# Mutating an antibody Fv against ribosomal protein bS18

The surface covered by this antibody Fv comprised the end of a helix, the loop running out of it toward the C-terminus, and a neighbouring patch from earlier in the chain. It belonged to bS18, a protein of the small ribosomal subunit, here from Actinomycetota.

Target sequence: MARRQEARKPVKDRPNPLNAAKITYIDYKDTDLLRKFVSDRGKIRSRRVTRISAQQQRQIAAAIKNAREMALLPHSSFSK

Starting Fv: VH: DVQLQESGPSLVKPSQTLSLTCSVTGDSVTGDSWSWIRKFPGNRLEYMGYVNWSGKLNYNPSLKSRISITRDTSKNQYYLDLNSVTTEDTATYYCANAGQSYWGQGTLVTVSA VL: DIVLTQSPATLSVTPGNSVSLSCRASQSDVKFLHWYQQKSHESPRLLIKAASTLESGIPSRFSGSGSGTDFTLSINSVETEDFGMYFCQQVSSPPRTFGGGTKLEIK

In silico complex, binder last:
Amino acid sequence: MARRQEARKPVKDRPNPLNAAKITYIDYKDTDLLRKFVSDRGKIRSRRVTRISAQQQRQIAAAIKNAREMALLPHSSFSK
Amino acid sequence: DVQLQESGPSLVKPSQTLSLTCSVTGDSVTGDSWSWIRKFPGNRLEYMGYVNWSGKLNYNPSLKSRISITRDTSKNQYYLDLNSVTTEDTATYYCANAGQSYWGQGTLVTVSA
Amino acid sequence: DIVLTQSPATLSVTPGNSVSLSCRASQSDVKFLHWYQQKSHESPRLLIKAASTLESGIPSRFSGSGSGTDFTLSINSVETEDFGMYFCQQVSSPPRTFGGGTKLEIK
């Protein structure tokens, strides 16, 4: 709804964080990495926020779901 | 809130198939990975296996020839079938998500002639 | 299969005192070790994830530590609601396995 106001340019645009860190393999066991792509409520962040490629987003989402099944990350929940 | 509830028979005869249902409310069965865990007399826990969010299966090798875990998205349920049971399969059976943050109440299944 | 050996089998404690429960793995490099509490007539309850991460909603008197083969669950100032069974579980190597449990009981 406020998309046009979100288009204001901040002084510092962040590049693709996976490319900047030269990360090519997404390991579900690397929870420190995966937490950067999960909100405080446990939801997988959208590409508008993550600024990674569509392929990278699919890899990150799968890794997050695998980490959840191993009890390494929490599942998403309602606002609690 | 996510809730899980086991249902099925409490008594099964040897050589038969033990079949249990887990009813999931508060989340979609396709939104998580779902497991079966059992507790034997004497407090020993055994992880039986799970069906993951993409539908892939992971079974305990000790049960691989006898176990089947399936799900039904239209009923929001998932199932355990354990074939060829013996008295050694007597246990309390729990459904749980694969991350084990949500558990059902457990259901005692006795295998007896 | 990775065997988890919990000790002691039974631990008697007066409320208010602190305790430590041991879980020893048969193979090294077990990073993803979880701790569960199970009270009488209840389902297991996840307490600690990946050796040391406290599950949301679990009191801060619970903590976990350890790596490799030796893991510890600590309870500072045990409360009466803490009595029951405690299990460790590894998910690092299939199949997932549980320890034999420690019963925490009132002294």

All structures and changes in binding described here were computed, and none was measured. Residues are numbered sequentially along each chain, without an antibody numbering scheme. Each round mutated the current lead, the best design so far, beginning with the starting Fv.

## Round 1: light-chain V91->T

With light-chain V91->T, the direction of predicted binding was downward. This CDR-L3 valine had rested against target M70, and the variant could not be placed reliably. Threonine has nearly the same shape, so the likely cost was a hydroxyl beside the nonpolar methionine.

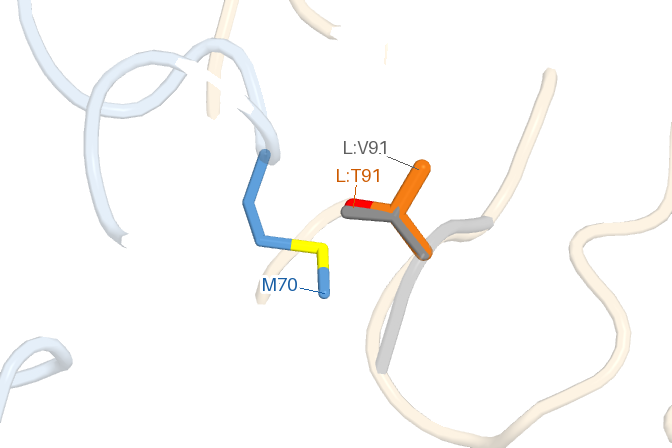
Light-chain V91->T laid onto the earlier pose, with the old side chain gray, the new one orange and target M70 blue. In every panel, a dashed line is a polar contact in that particular model; the text follows the consensus of the predictions, so the two can differ.

## Round 2: heavy-chain S101->G

When heavy-chain S101->G was introduced, we saw steady binding in the prediction. The CDR-H3 serine had only grazed target H75. Glycine kept no stable contact, while heavy-chain D27 gained a hydrogen bond to that histidine. The mutation was not kept.

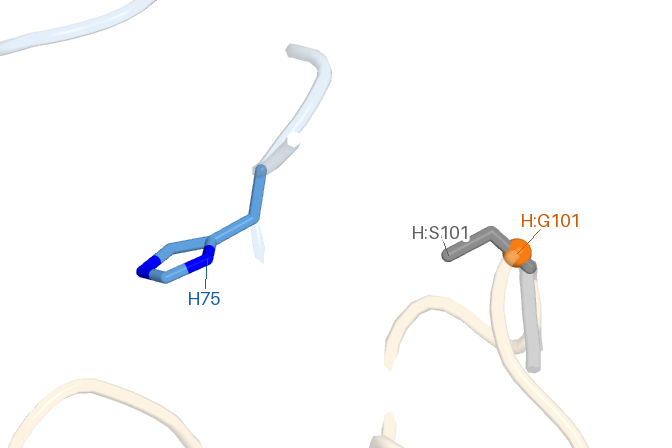
Heavy-chain S101->G beside target H75.

## Round 3: light-chain K31->R

Light-chain K31->R modified CDR-L1, and predicted affinity held about steady. The lysine had no persistent contact with the target, and the arginine's position was uncertain. There was apparently little to lose here, and the current lead stayed.

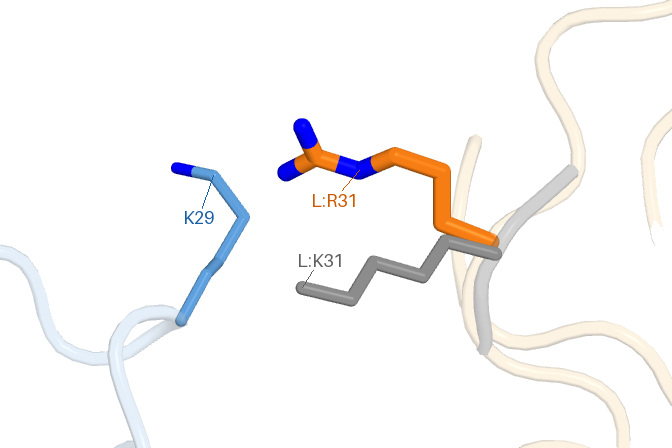
Light-chain K31->R with target K29.

## Round 4: heavy-chain D32->T

Heavy-chain D32->T sent computed binding downward. The CDR-H1 aspartate had lain against target H75 and hydrogen-bonded to it. No dependable pose emerged for threonine, but a neutral, branched side chain was plausibly a poorer partner for histidine than a carboxylate.

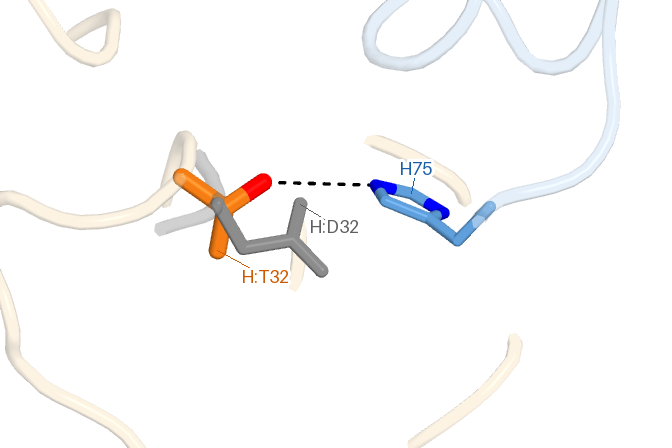
Heavy-chain D32->T with target H75.

## Round 5: heavy-chain N52->D

On introducing heavy-chain N52->D, we saw looser predicted binding. This CDR-H2 asparagine had just brushed target E69. The variant's geometry was unresolved, though repulsion between two neighbouring carboxylates would be a reasonable explanation.

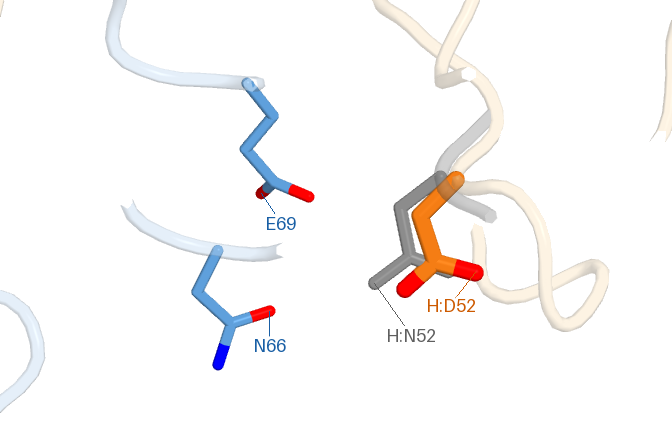
Heavy-chain N52->D laid onto the earlier pose, with target N66 and E69.

## Round 6: light-chain R96->L

The Fv was altered through light-chain R96->L, and its expected affinity fell. From CDR-L3, arginine had hydrogen-bonded to the backbone of target E69. Leucine could not be located with confidence, but its shorter side chain has no donor, so that bond was presumably forfeited.

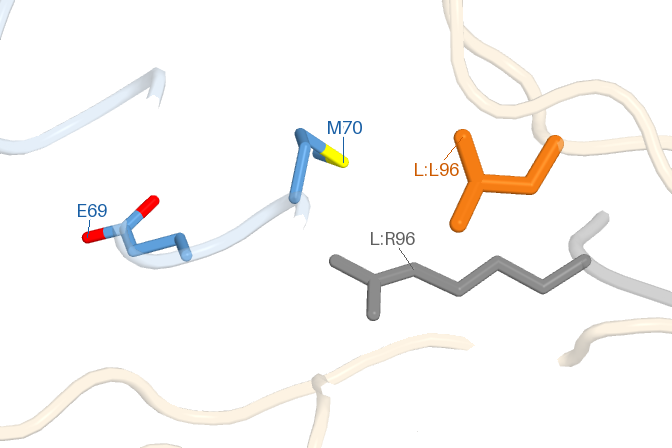
Light-chain R96->L with target E69 and M70.

## Round 7: heavy-chain W53->L / light-chain F32->V

For heavy-chain W53->L / light-chain F32->V, predicted binding moved down. The CDR-H2 tryptophan had covered target A62 and K65 and hydrogen-bonded to N66, while the CDR-L1 phenylalanine had leaned on target K29 and L72. Shrinking both aromatics probably cost contact area, although the pose was uncertain and this round could not apportion the loss.

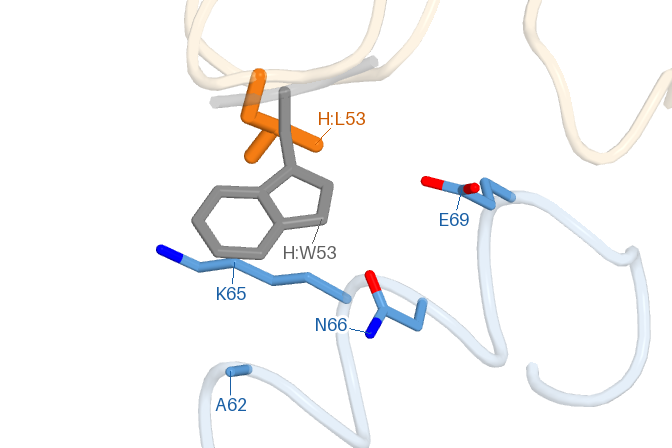
Heavy-chain W53->L laid onto the earlier pose, with target A62, K65, N66 and E69.

## Round 8: light-chain F32->Y / V91->E

With light-chain F32->Y / V91->E in place, modelled binding was looser. Neither new side chain was reliably positioned. Both added polarity where nonpolar groups had met the target: a hydroxyl on the ring facing K29 and L72, and a charge at the position facing M70. Either could have been responsible.

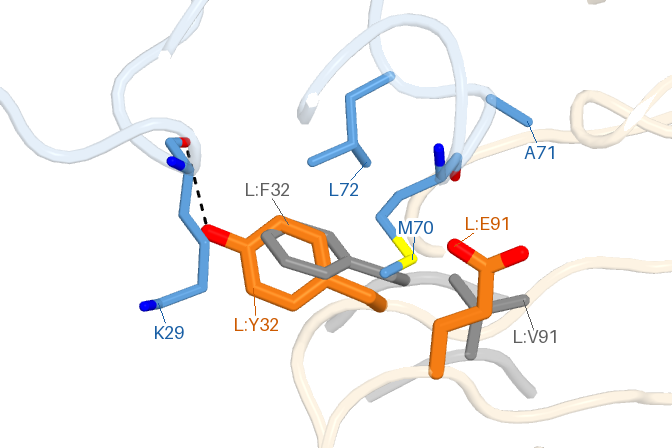
Light-chain F32->Y / V91->E with target K29, M70, A71 and L72.

## Round 9: heavy-chain S33->T

Heavy-chain S33->T changed CDR-H1, and computed affinity dropped. Serine had hydrogen-bonded to target E69. Threonine retains a hydroxyl, so its branching next to the backbone may have been the difficulty, but there was no trustworthy pose to confirm this.

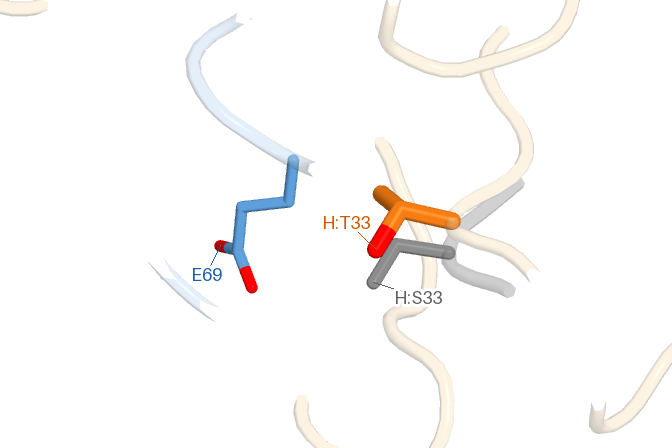
Heavy-chain S33->T with target E69.

## Round 10: heavy-chain D32->S / light-chain F32->Y

The predicted direction for heavy-chain D32->S / light-chain F32->Y was toward weaker binding. The pair removed the carboxylate beside target H75 and altered the ring against target K29 and L72, leaving no clear pose. Both positions had featured in earlier losses, but neither of these mutations was tested alone.

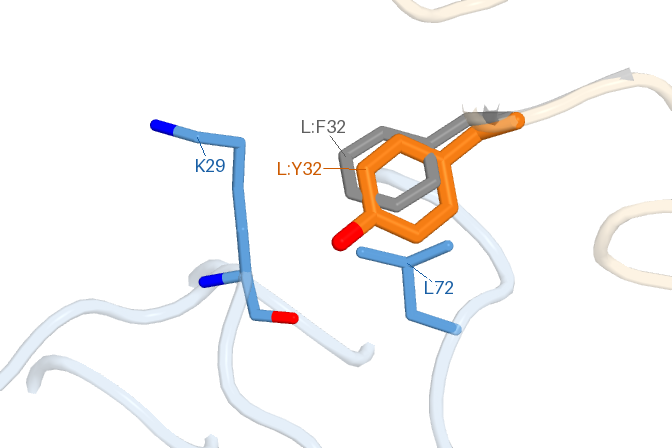
Light-chain F32->Y laid onto the earlier pose, with target K29 and L72.

## Round 11: heavy-chain W53->L

When heavy-chain W53->L was introduced alone, we saw looser computed binding. This half of round 7 was therefore harmful by itself. Leucine, whose placement was uncertain, probably gave up tryptophan's broad packing and its hydrogen bond to target N66 without supplying anything in return.

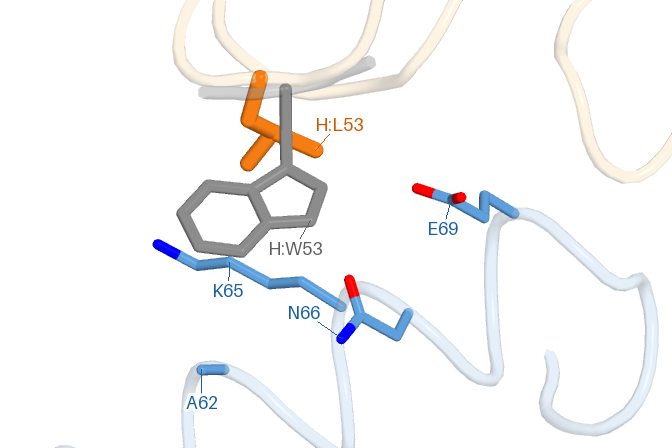
Heavy-chain W53->L overlaid on the earlier pose, beside target A62, K65, N66 and E69.

## Round 12: heavy-chain Y50->P

CDR-H2 was modified through heavy-chain Y50->P, and predicted affinity fell. Tyrosine had both pressed against target E69 and hydrogen-bonded to it. Proline lacks the aromatic ring and hydroxyl and may also have strained the backbone, though the variant gave no reliable geometry. The starting Fv remained the current lead.

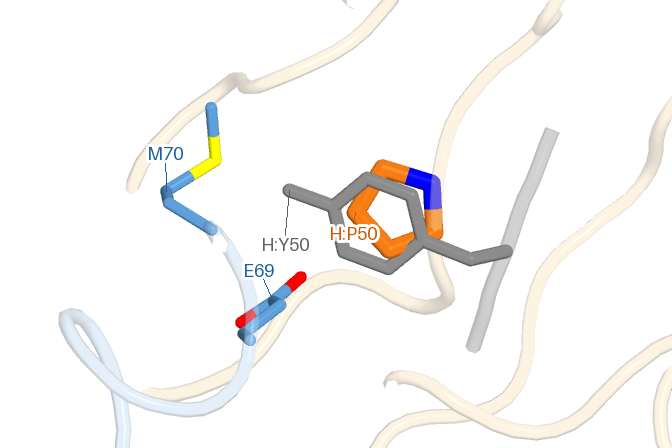
Heavy-chain Y50->P with target E69 and M70.

## Round 13: light-chain K49->M

With light-chain K49->M, predicted binding moved upward. This framework lysine had only skimmed target A71, L73 and P74, whereas methionine settled against L73 and P74. A flexible, uncharged side chain probably suited this hydrophobic stretch of loop better.

Other contacts shifted too. Light-chain H34 moved its hydrogen bond from the backbone of target M70 to that of A71, light-chain V91 lost its contact with target M70, and heavy-chain N52 came to rest on target E69. The variant became the current lead.

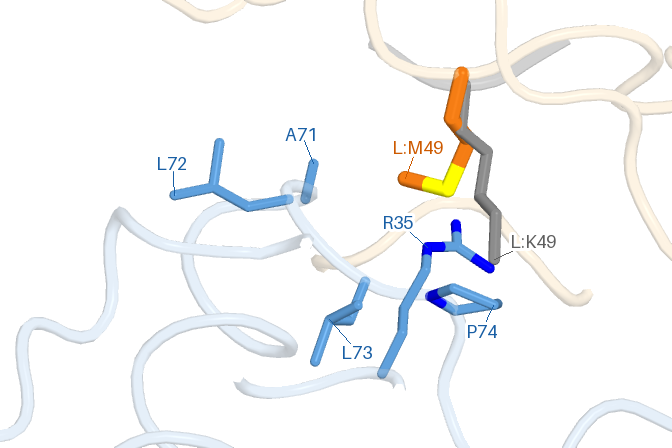
Light-chain K49->M, with the old binder laid onto the new pose, and target R35, A71, L72, L73 and P74.

## Round 14: heavy-chain S33->N / W53->E

On adding heavy-chain S33->N / W53->E, we saw tighter predicted binding. In the current lead, the serine had simply packed against target E69, and the tryptophan against target K65. Asparagine and glutamate preserved those contacts, and glutamate added a salt bridge to the lysine.

Charge pairing could explain why glutamate was accepted where leucine was not. However, the two mutations came together, and on a different background, so neither could take sole credit. Both were carried forward.

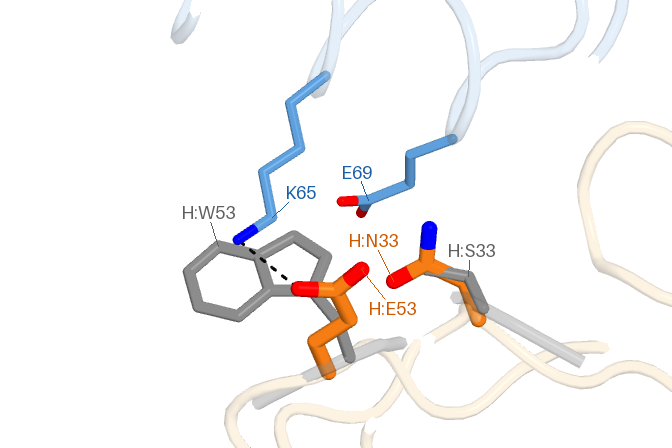
Heavy-chain S33->N / W53->E with target K65 and E69.

## Round 15: heavy-chain G99->A

Heavy-chain G99->A modified CDR-H3, and expected affinity rose. In the current lead, glycine had made only glancing contact with target R68, E69 and A71. Alanine nestled against target R68 and P74 and formed a backbone-to-backbone hydrogen bond with R68. Its methyl group may have filled a small gap and steadied the loop.

Elsewhere, heavy-chain A98 gained contact with target E69, and heavy-chain V2 met target S77 through packing and a hydrogen bond between their backbones. The mutation was kept.

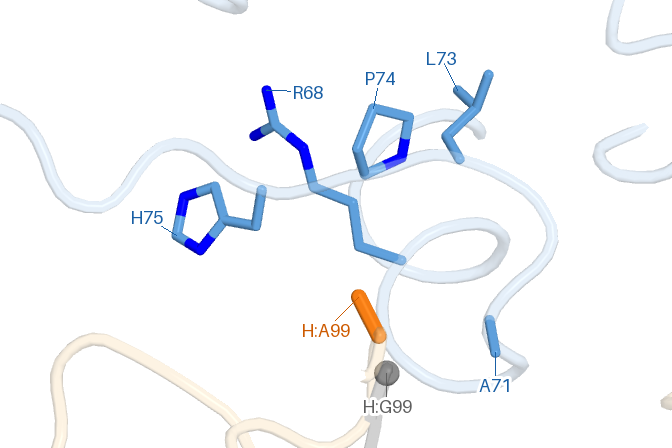
Heavy-chain G99->A with target R68, A71, L73, P74 and H75.

## The final design: light-chain K49->M / heavy-chain S33->N / W53->E / G99->A

The design from round 15 was the best overall. Its predicted binding was far better than that of the starting Fv, and its interface was modelled with moderate confidence.

Final Fv: VH: DVQLQESGPSLVKPSQTLSLTCSVTGDSVTGDNWSWIRKFPGNRLEYMGYVNESGKLNYNPSLKSRISITRDTSKNQYYLDLNSVTTEDTATYYCANAAQSYWGQGTLVTVSA VL: DIVLTQSPATLSVTPGNSVSLSCRASQSDVKFLHWYQQKSHESPRLLIMAASTLESGIPSRFSGSGSGTDFTLSINSVETEDFGMYFCQQVSSPPRTFGGGTKLEIK

In this model, heavy-chain D1, V2 and Y102 lay along the target's tail from S76 to S79, and light-chain E55 formed a salt bridge with target R35. Heavy-chain E53 was no longer among the clear contacts, so its salt bridge to target K65 remained tentative.

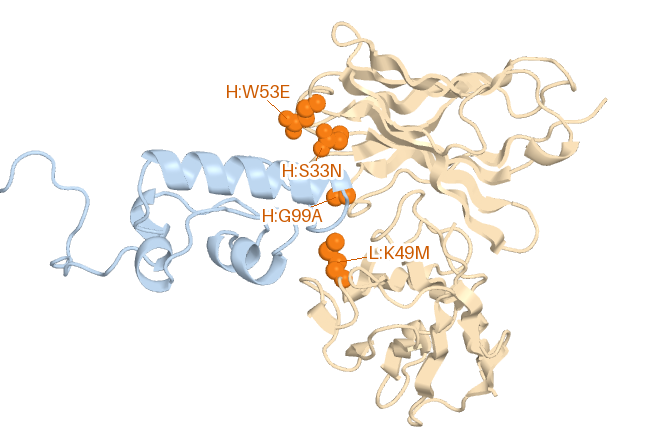
The final complex, with the target pale blue, the binder pale orange and the side chains that differ from the start as orange spheres.

## What this target wants from a binder

At the helix end, the predictions favored surrounding target E69 with neutral side chains, namely heavy-chain N33, Y50, N52 and A98, while light-chain R96 bonded to its backbone. They also favored alanine over glycine at heavy-chain 99, against target R68 and P74. Glutamate at heavy-chain 53 was supported only together with asparagine at heavy-chain 33.

Along the target loop from A71 to P74, the predictions favored nonpolar partners in light-chain F32, M49 and V91, with light-chain H34 bonding to the backbone. Just beyond, they preferred aspartate at heavy-chain 32 for target H75.

The changes to avoid, judging by predicted binding, were an acid at heavy-chain 52, threonine at heavy-chain 32 or 33 or light-chain 91, proline at heavy-chain 50, and leucine at heavy-chain 53 or light-chain 96. A new hydrophobic side chain was favored where it faced the nonpolar loop, and disfavored where it replaced one that hydrogen-bonded to the target.